# Binding a helical face of a PA2169 family protein with a nanobody

How does a binder take hold of a patch that is greasy in some places and charged in others? Nonpolar side chains need a close-fitting cover that excludes water, while the polar groups beside them must either stay wet or find a partner. That was the problem posed by this site on a PA2169 family four-helix-bundle protein from Simiduia.

The target had this sequence: MNADNVNNIIKVLNSGKDFYQHAIDKVDNSGLVMVFRSMVDARNNALIKLQPFAQMTDGEREAGDSWVVKAREAYADLRAALSKDPDHTYIEQLEEVEDKTLVELKTALNKTSEPLYAAVLKEVHSDIKLCHDRMLNLQKITA

The starting nanobody had this one: DVQLQASGGGSVQAGGSLRLSCVASQNISRFYLMGWYRQVPGSQRERVALIADRLTSYAGSVEGRFTISRDNAKNSIYLQMNNLKPEDSAVYYCRAADFRSYWGQGTQVTVSS

The two are predicted to dock like this:
């Protein structure tokens, strides 16, 4: 089984999940907390589907934070401390993480010739697209 | 820990059928991806069939002849092998994955011409 780019997707999913949890601890709005928790759940569901492909391939499995997402998390904290609307700052940065996640999923879809992996990637991409669109809308309405 | 017990191998004439079973020691709903692999002496294990939820994939050499299925209530996956050929002779292994990967013990399939 060749599951190209799956390790990069897993890294972004895990790091994004950690960033949502970090943002839950920082924002003051309980409605935002509920939204962010639903995003954590969506990433857990994606990991359940994709992690087995990393395990069934011949490549090394990577399970850890993306340094790019970690840098974005630290940047969000700094900007929130200087902002009139810290909650919006976290929404903005998390939407960027959703963009990154979609890019990694699309990269894998473009590279793979494995039909089962492609079918699962399409399903995960659809689920994350809903997360992306919700965060994009949230960013717009809180702007 | 997880144990996978494969069974149903045996000897059969070309054109015959066999059904392999793999029973898990734990609830298989935890494993999103399961499958069957096979190995002939001197070769690497090759993928035969995979199942993820209702999605399936087959090696080209077995497509149309083999069917993988999953029964969560019986904690099992199956491989129905029809129109068997001598080149299907191998040790067959089941495999399951979540955050780790688990192999069953092999079951021998021998197809005589």
């Amino acid at each position: 089984m060749n599951a190209d780019n799956v390790n990069n997707i897993i890294k972004v999913l895990n790091s994004g999940k950690d960033f949502y949890q970090h943002a839950i601890d920082k924002v003051d709005n309980s409605g935002l907390v509920m939204v962010f928790r639903s995003m954590v759940d969506a990433r857990n569901n994606a990991l359940i589907k994709l992690q087995p492909f990393a395990q069934m391939t011949d490549g090394e499995r990577e399970a850890g934070d993306s340094w790019v997402v970690k840098a974005r998390e630290a940047y969000a904290d700094l900007r929130a401390a200087l902002s009139k609307d810290p909650d919006h700052t976290y929404i903005e940065q998390l939407e960027e993480v959703e963009d990154k996640t979609l890019v990694e999923l699309k990269t894998a879809l473009n590279k793979t010739s494995e039909p089962l992996y492609a079918a699962v990637l399409k399903e995960v991409h659809s689920d994350i697209k809903l997360c992306h669109d919700r965060m994009l809308n949230l960013q717009k309405i809180t702007a | 820990d997880v144990q996978l017990q494969a069974s149903g191998g045996g000897s059969v004439q070309a054109g015959g059928s066999l059904r392999l079973s793999c029973v898990a020691s734990q609830n298989i709903s935890r494993f999103y991806l399961m499958g069957w692999y096979r190995q002939v002496p001197g070769s690497q294990r090759e993928r035969v069939a995979l199942i993820a939820d209702r999605l399936t994939s087959y090696a080209g050499s077995v497509e149309g002849r083999f069917t993988i299925s999953r029964d969560n209530a019986k904690n099992s996956i199956y491989l129905q092998m029809n129109n068997l050929k001598p080149e299907d002779s191998a040790v067959y292994y089941c495999r399951a994955a979540d955050f780790r990967s688990y192999w069953g013990q092999g079951t021998q399939v021998t197809v005589s011409s």

Residues are numbered sequentially along each chain, not by an antibody scheme. Every structure and outcome here came from a model, and none has been checked by experiment.

The site consisted mainly of two helical stretches of the target, one from L47 to M56 and the other from L116 to E123. At the start, the binder's L33 in CDR1 and its R95, A97 and F99 in CDR3 lay against the first. Its CDR2 residues L50, A52, L55 and S57 gathered around target L116 on the second. Binder Y32 spanned both and hydrogen-bonded to target E123, while R47 in the binder's framework formed a salt bridge with target E114.

Each variant was built from, and compared with, the best design so far, which I'll call the template.

Variant 1. The edit D98→G, in CDR3, gave a predicted gain and was carried forward. The aspartate had only grazed target Q51, P52 and Q55, and the glycine did the same, while binder Y32 lost its contact with target I48. The contacts therefore did not account for the gain. Glycine can adopt backbone angles that other residues find costly, so it may have eased the loop.

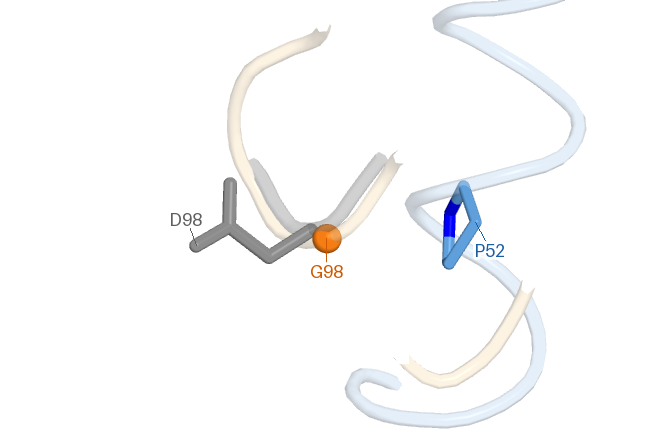
Binder edit D98→G near target P52, with the old side chain in gray, the new residue in orange and the target in blue. These views use one predicted model apiece and draw its polar contacts as dashes; a bond that most other predictions lack is treated as absent in the text.

Variant 2. In CDR1, L33→F was computed to be strongly unfavorable. The leucine had rested against target P52, F53 and M56, but with phenylalanine the model could not place the binder reliably. Both side chains are hydrophobic, so the likely trouble was shape: a broad, rigid ring may not have fitted the space.

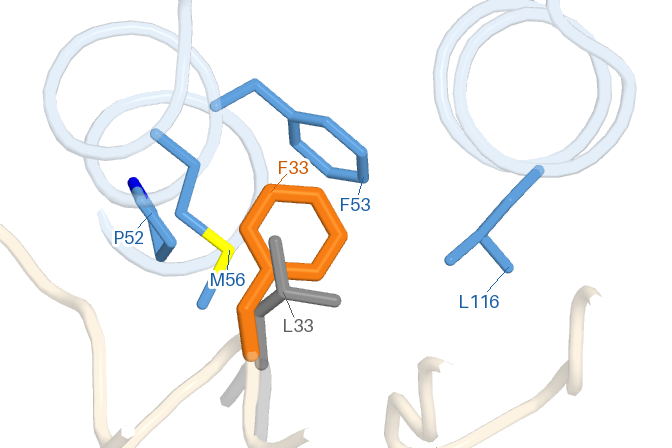
Binder edit L33→F, laid onto the template's pose, with target P52, F53, M56 and L116.

Variant 3. Together, L33→V in CDR1 and L55→F in CDR2 produced a predicted gain, and both entered the template. Valine, though shorter, still reached target P52, F53 and M56. At binder position 55, the leucine had lain on target L116, whereas the phenylalanine covered A119, V120 and E123, where a flat ring could plausibly settle over the small alanine. Elsewhere, binder Y32 regained target I48 and binder R54 formed a salt bridge with target E123, although binder D53 also brought a like charge near that glutamate. Because the edits came together, neither can take the credit alone.

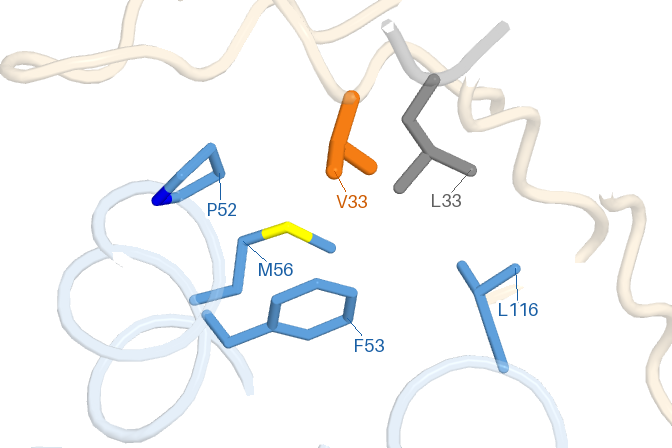
Binder edit L33→V beside target P52, F53, M56 and L116.

Variant 4. Putting aspartate back into CDR3 with G98→D brought a predicted loss. Either residue merely brushed target Q51, P52 and Q55, but across the interface binder F55 lost contact with target V120. Glycine had now been preferred in two backgrounds, perhaps through an effect on how the whole binder sat, and it stayed.

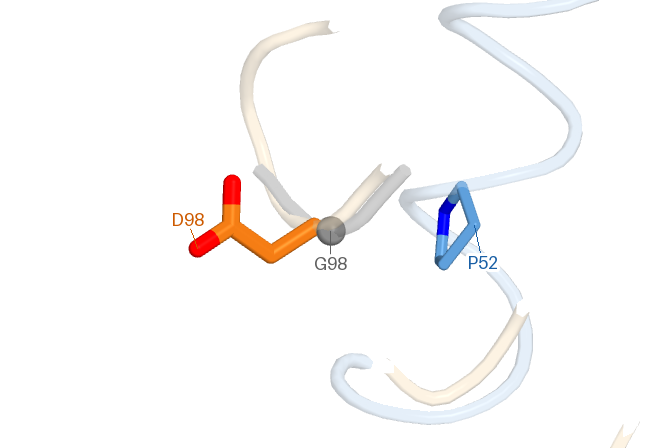
Binder edit G98→D near target P52.

Variant 5. A large predicted loss followed F55→R in CDR2 with S101→A in CDR3. In the template, the phenylalanine covered target A119, V120 and E123, and the serine scarcely met Q55. The variant had no dependable binding geometry. You might expect arginine to suit a nearby glutamate, but giving up the nonpolar ring may have cost more. The serine edit could also have been responsible.

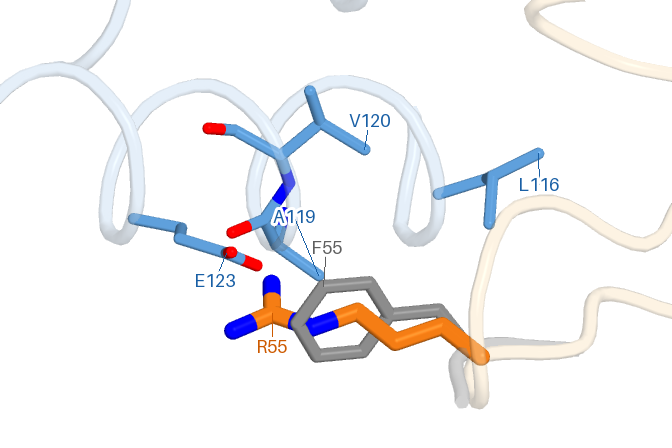
Binder edit F55→R, superimposed on the template's pose, with target L116, A119, V120 and E123.

Variant 6. R100→G, in CDR3, was computed to be favorable and became part of the template. Arginine and glycine each made only glancing contact with target Q55, so no new interaction explained the result. Possibly the loop benefited from more backbone freedom, or from shedding a charged side chain that had no salt bridge to the target.

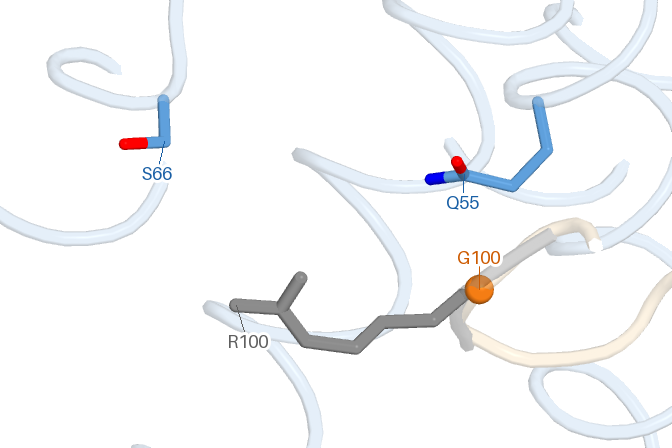
Binder edit R100→G with target Q55 and S66.

Variant 7. With G98→S in CDR3, the outcome was a predicted loss. Serine skimmed target Q51, P52 and Q55 as glycine had, but the neighboring binder residue, F99, came away from target I48. Since a small neutral residue had fallen short as well as aspartate, the preference for glycine probably involved loop shape and not charge alone.

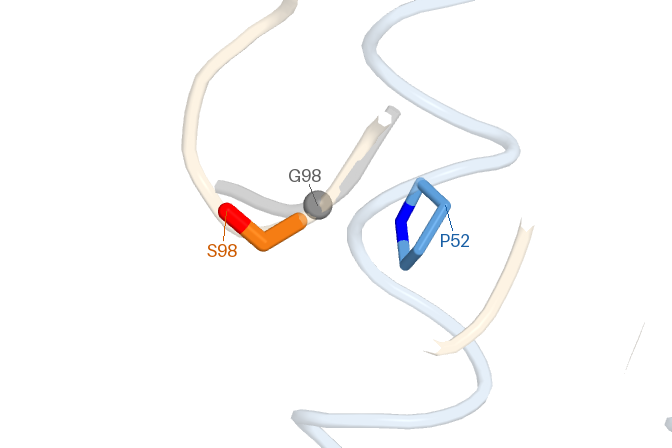
Binder edit G98→S next to target P52.

Variant 8. The CDR1 edit Y32→V led to a large predicted loss. Tyrosine had tied the two helical stretches together by touching target I48, K49 and V120, and with valine the model found no convincing arrangement. A side chain that short presumably could not span the gap.

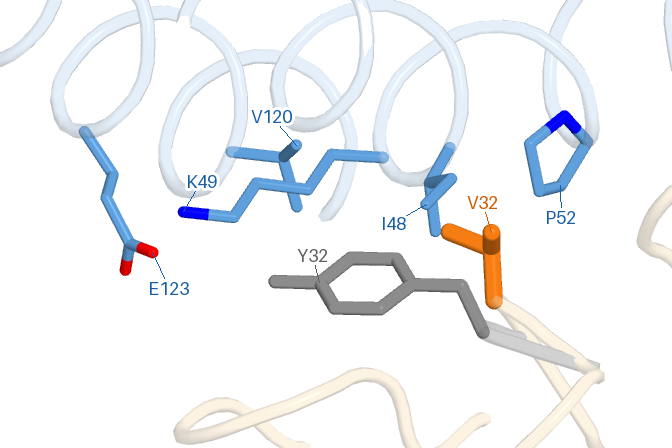
Binder edit Y32→V, laid onto the template's pose, with target I48, K49, P52, V120 and E123.

Variant 9. Combining A52→P in CDR2 with F99→H in CDR3 was computed to be highly unfavorable. The alanine had touched target L116. The phenylalanine had lain against target L47, I48 and Q51, with a backbone hydrogen bond to Q55. Afterward, the binder's placement was uncertain. Proline may have distorted CDR2, the more polar histidine may have suited the nonpolar patch poorly, or both.

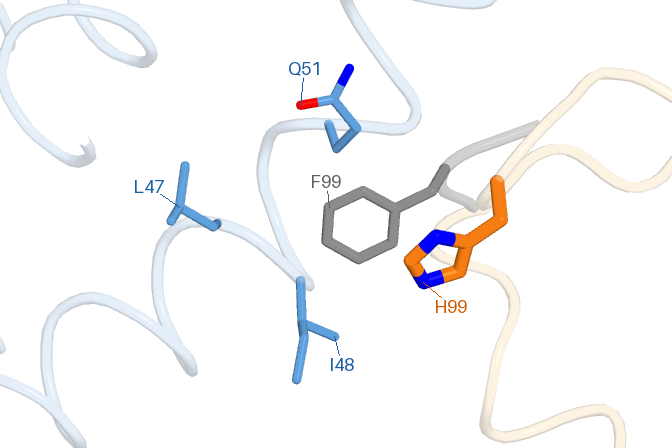
Binder edit F99→H, overlaid on the template's pose, with target L47, I48 and Q51.

Variant 10. For G100→L in CDR3, the predicted loss was large. Glycine had hardly touched target Q55, yet leucine left the complex poorly defined, so the contacts offered little explanation. Size alone was an unlikely cause, because the longer arginine had been tolerated earlier. A branched, greasy side chain may have pushed the loop toward another conformation.

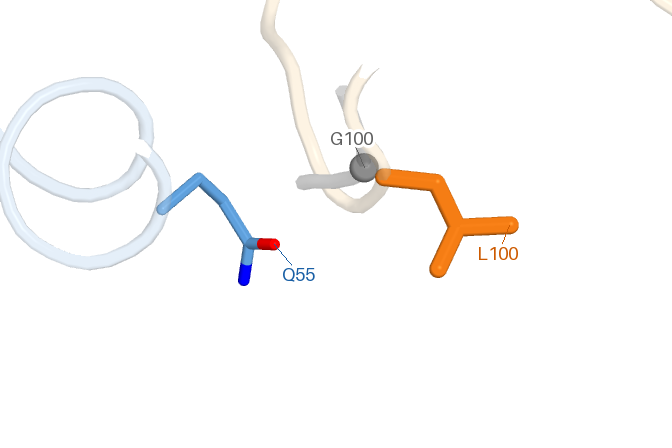
Binder edit G100→L, placed on the template's pose, near target Q55.

Variant 11. Y32→F, which removed just a hydroxyl from CDR1, was computed to be unfavorable. The ring still lay against target I48, K49 and V120, so its packing partners did not explain the difference. The hydroxyl may have made a useful polar interaction, although the starting design's hydrogen bond to target E123 was no longer seen in the template.

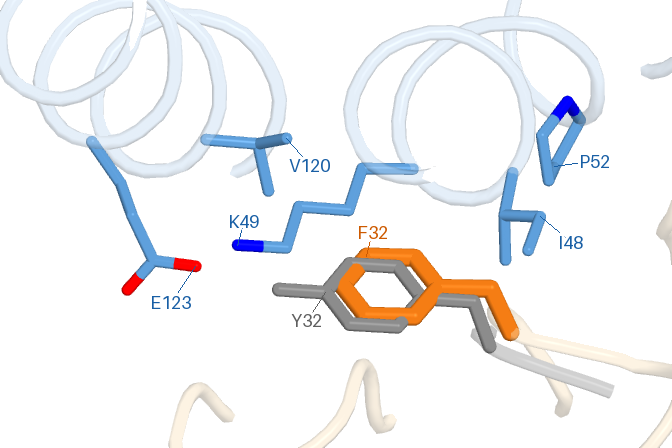
Binder edit Y32→F among target I48, K49, P52, V120 and E123.

Variant 12. In CDR2, R54→N caused a large predicted loss. The arginine had formed a salt bridge with target E123, and with the shorter, neutral asparagine no trustworthy complex emerged. Remember that binder D53 also sat near that glutamate. The positive charge may have both attracted the target and offset the repulsion between the two acids.

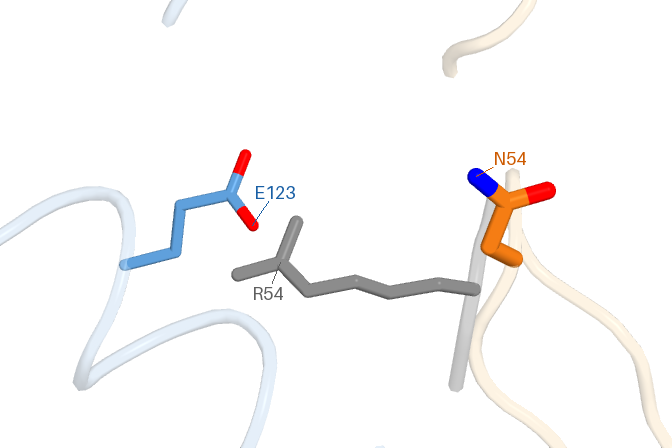
Binder edit R54→N, laid onto the template's pose, with target E123.

Variant 13. The pair V33→L in CDR1 and S101→D in CDR3 was computed to be very unfavorable. Leucine met the same target residues as valine, P52, F53 and M56, and aspartate stayed at the fringe of Q55 as serine had. The changes appeared elsewhere: binder A52 left target L116, and binder F99 lost its backbone hydrogen bond to target Q55. Extra bulk may have shifted the binder, or the new charge may have disturbed CDR3.

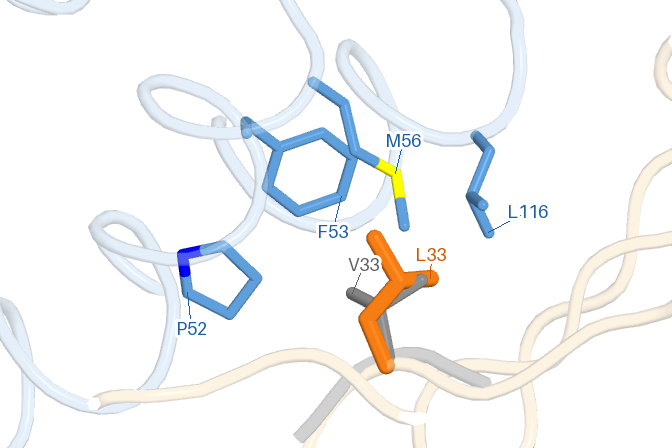
Binder edit V33→L against target P52, F53, M56 and L116.

Variant 14. Making Y32→W in CDR1 alongside R54→S in CDR2 gave a large predicted loss. The tyrosine had contacted target I48, K49 and V120, and the arginine had paired with E123, but the variant could not be positioned with confidence. Replacing that arginine had already been costly by itself, so this told us little about tryptophan.

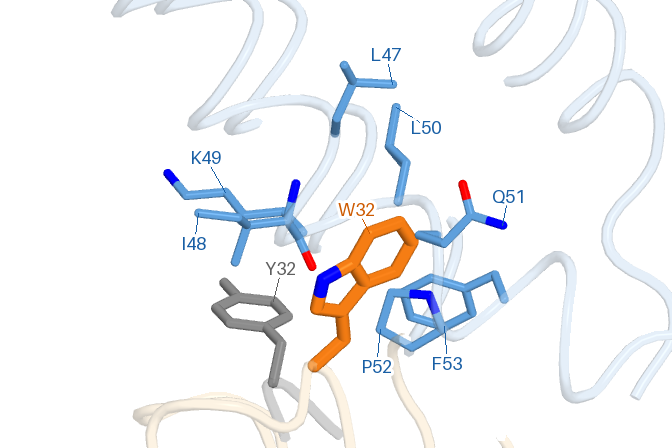
Binder edit Y32→W, superimposed on the template's pose, with target residues L47 through F53.

Variant 15. A large predicted loss accompanied S57→R in CDR2 with S101→Y in CDR3. These serines had only lightly touched target L116 and Q55, respectively, and their replacements left no reliable binding mode. Either bulky residue may have crowded the rim, since a light contact need not mean spare room.

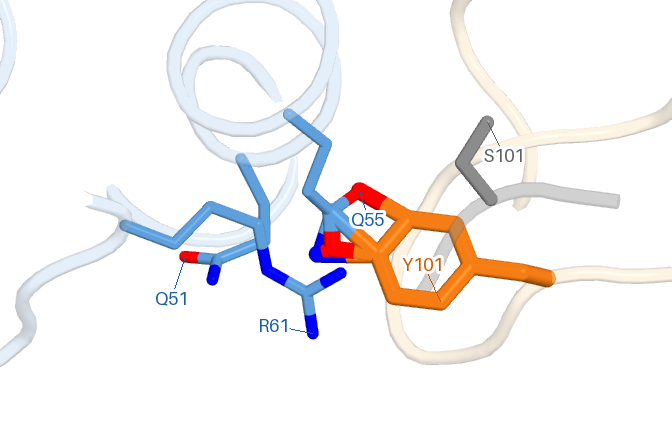
Binder edit S101→Y with target Q51, Q55 and R61.

Variant 16. Y32→N, in CDR1, was computed to be strongly unfavorable. Where tyrosine had spread across target I48, K49 and V120, asparagine yielded no well-defined interface. Taken with valine and phenylalanine, this suggested that the aromatic ring mattered most and that the hydroxyl added something further.

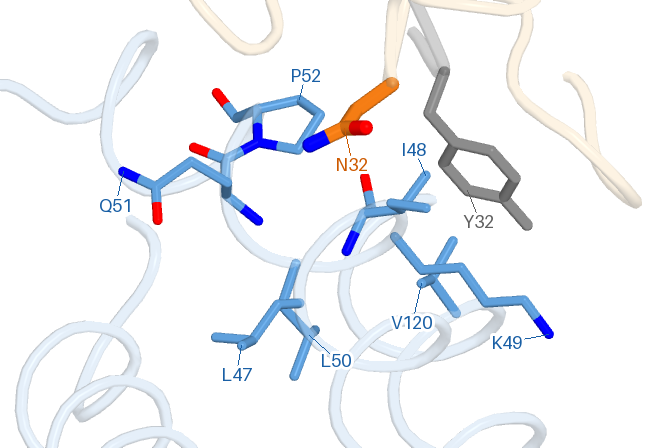
Binder edit Y32→N, overlaid on the template's pose, with target L47 through P52 and V120.

The best design overall was variant 6, which carried L33→V, L55→F, D98→G and R100→G. It showed a large predicted gain over the start, and its interface was modelled with confidence.

Its sequence was: DVQLQASGGGSVQAGGSLRLSCVASQNISRFYVMGWYRQVPGSQRERVALIADRFTSYAGSVEGRFTISRDNAKNSIYLQMNNLKPEDSAVYYCRAAGFGSYWGQGTQVTVSS

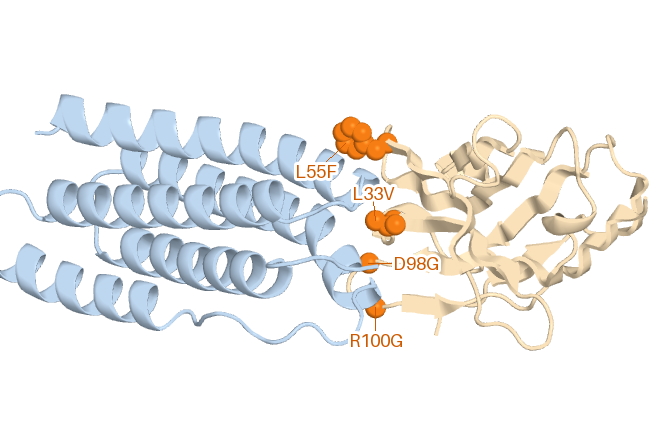
The whole final complex, with the target in pale blue, the binder in pale orange and the side chains that differ from the start as orange spheres.

So what did this target want? The predictions favored a nonpolar surface that covered both helical stretches. Binder position 32 did best with tyrosine bridging target I48, K49 and V120. A compact valine at 33, against target P52, F53 and M56, was favored in combination with phenylalanine at 55, over target A119, V120 and E123. Binder F99 covered target L47, I48 and Q51, with L50, A52, R95 and A97 of the binder completing the packing, though none of these was edited alone.

For the charged parts of the site, the predictions favored arginine at binder position 54, opposite target E123. The salt bridge from binder R47 to target E114 persisted but was never probed. In CDR3, glycine was preferred at 98 and 100, despite making almost no contact.

The predictions argued against small residues or a missing hydroxyl at binder position 32, phenylalanine at 33, losing the arginine at 54, and replacing either glycine. Arginine at 55 or 57, proline at 52, histidine at 99, tryptophan at 32 and changes to S101 also deserve caution, although each lost only as part of a pair.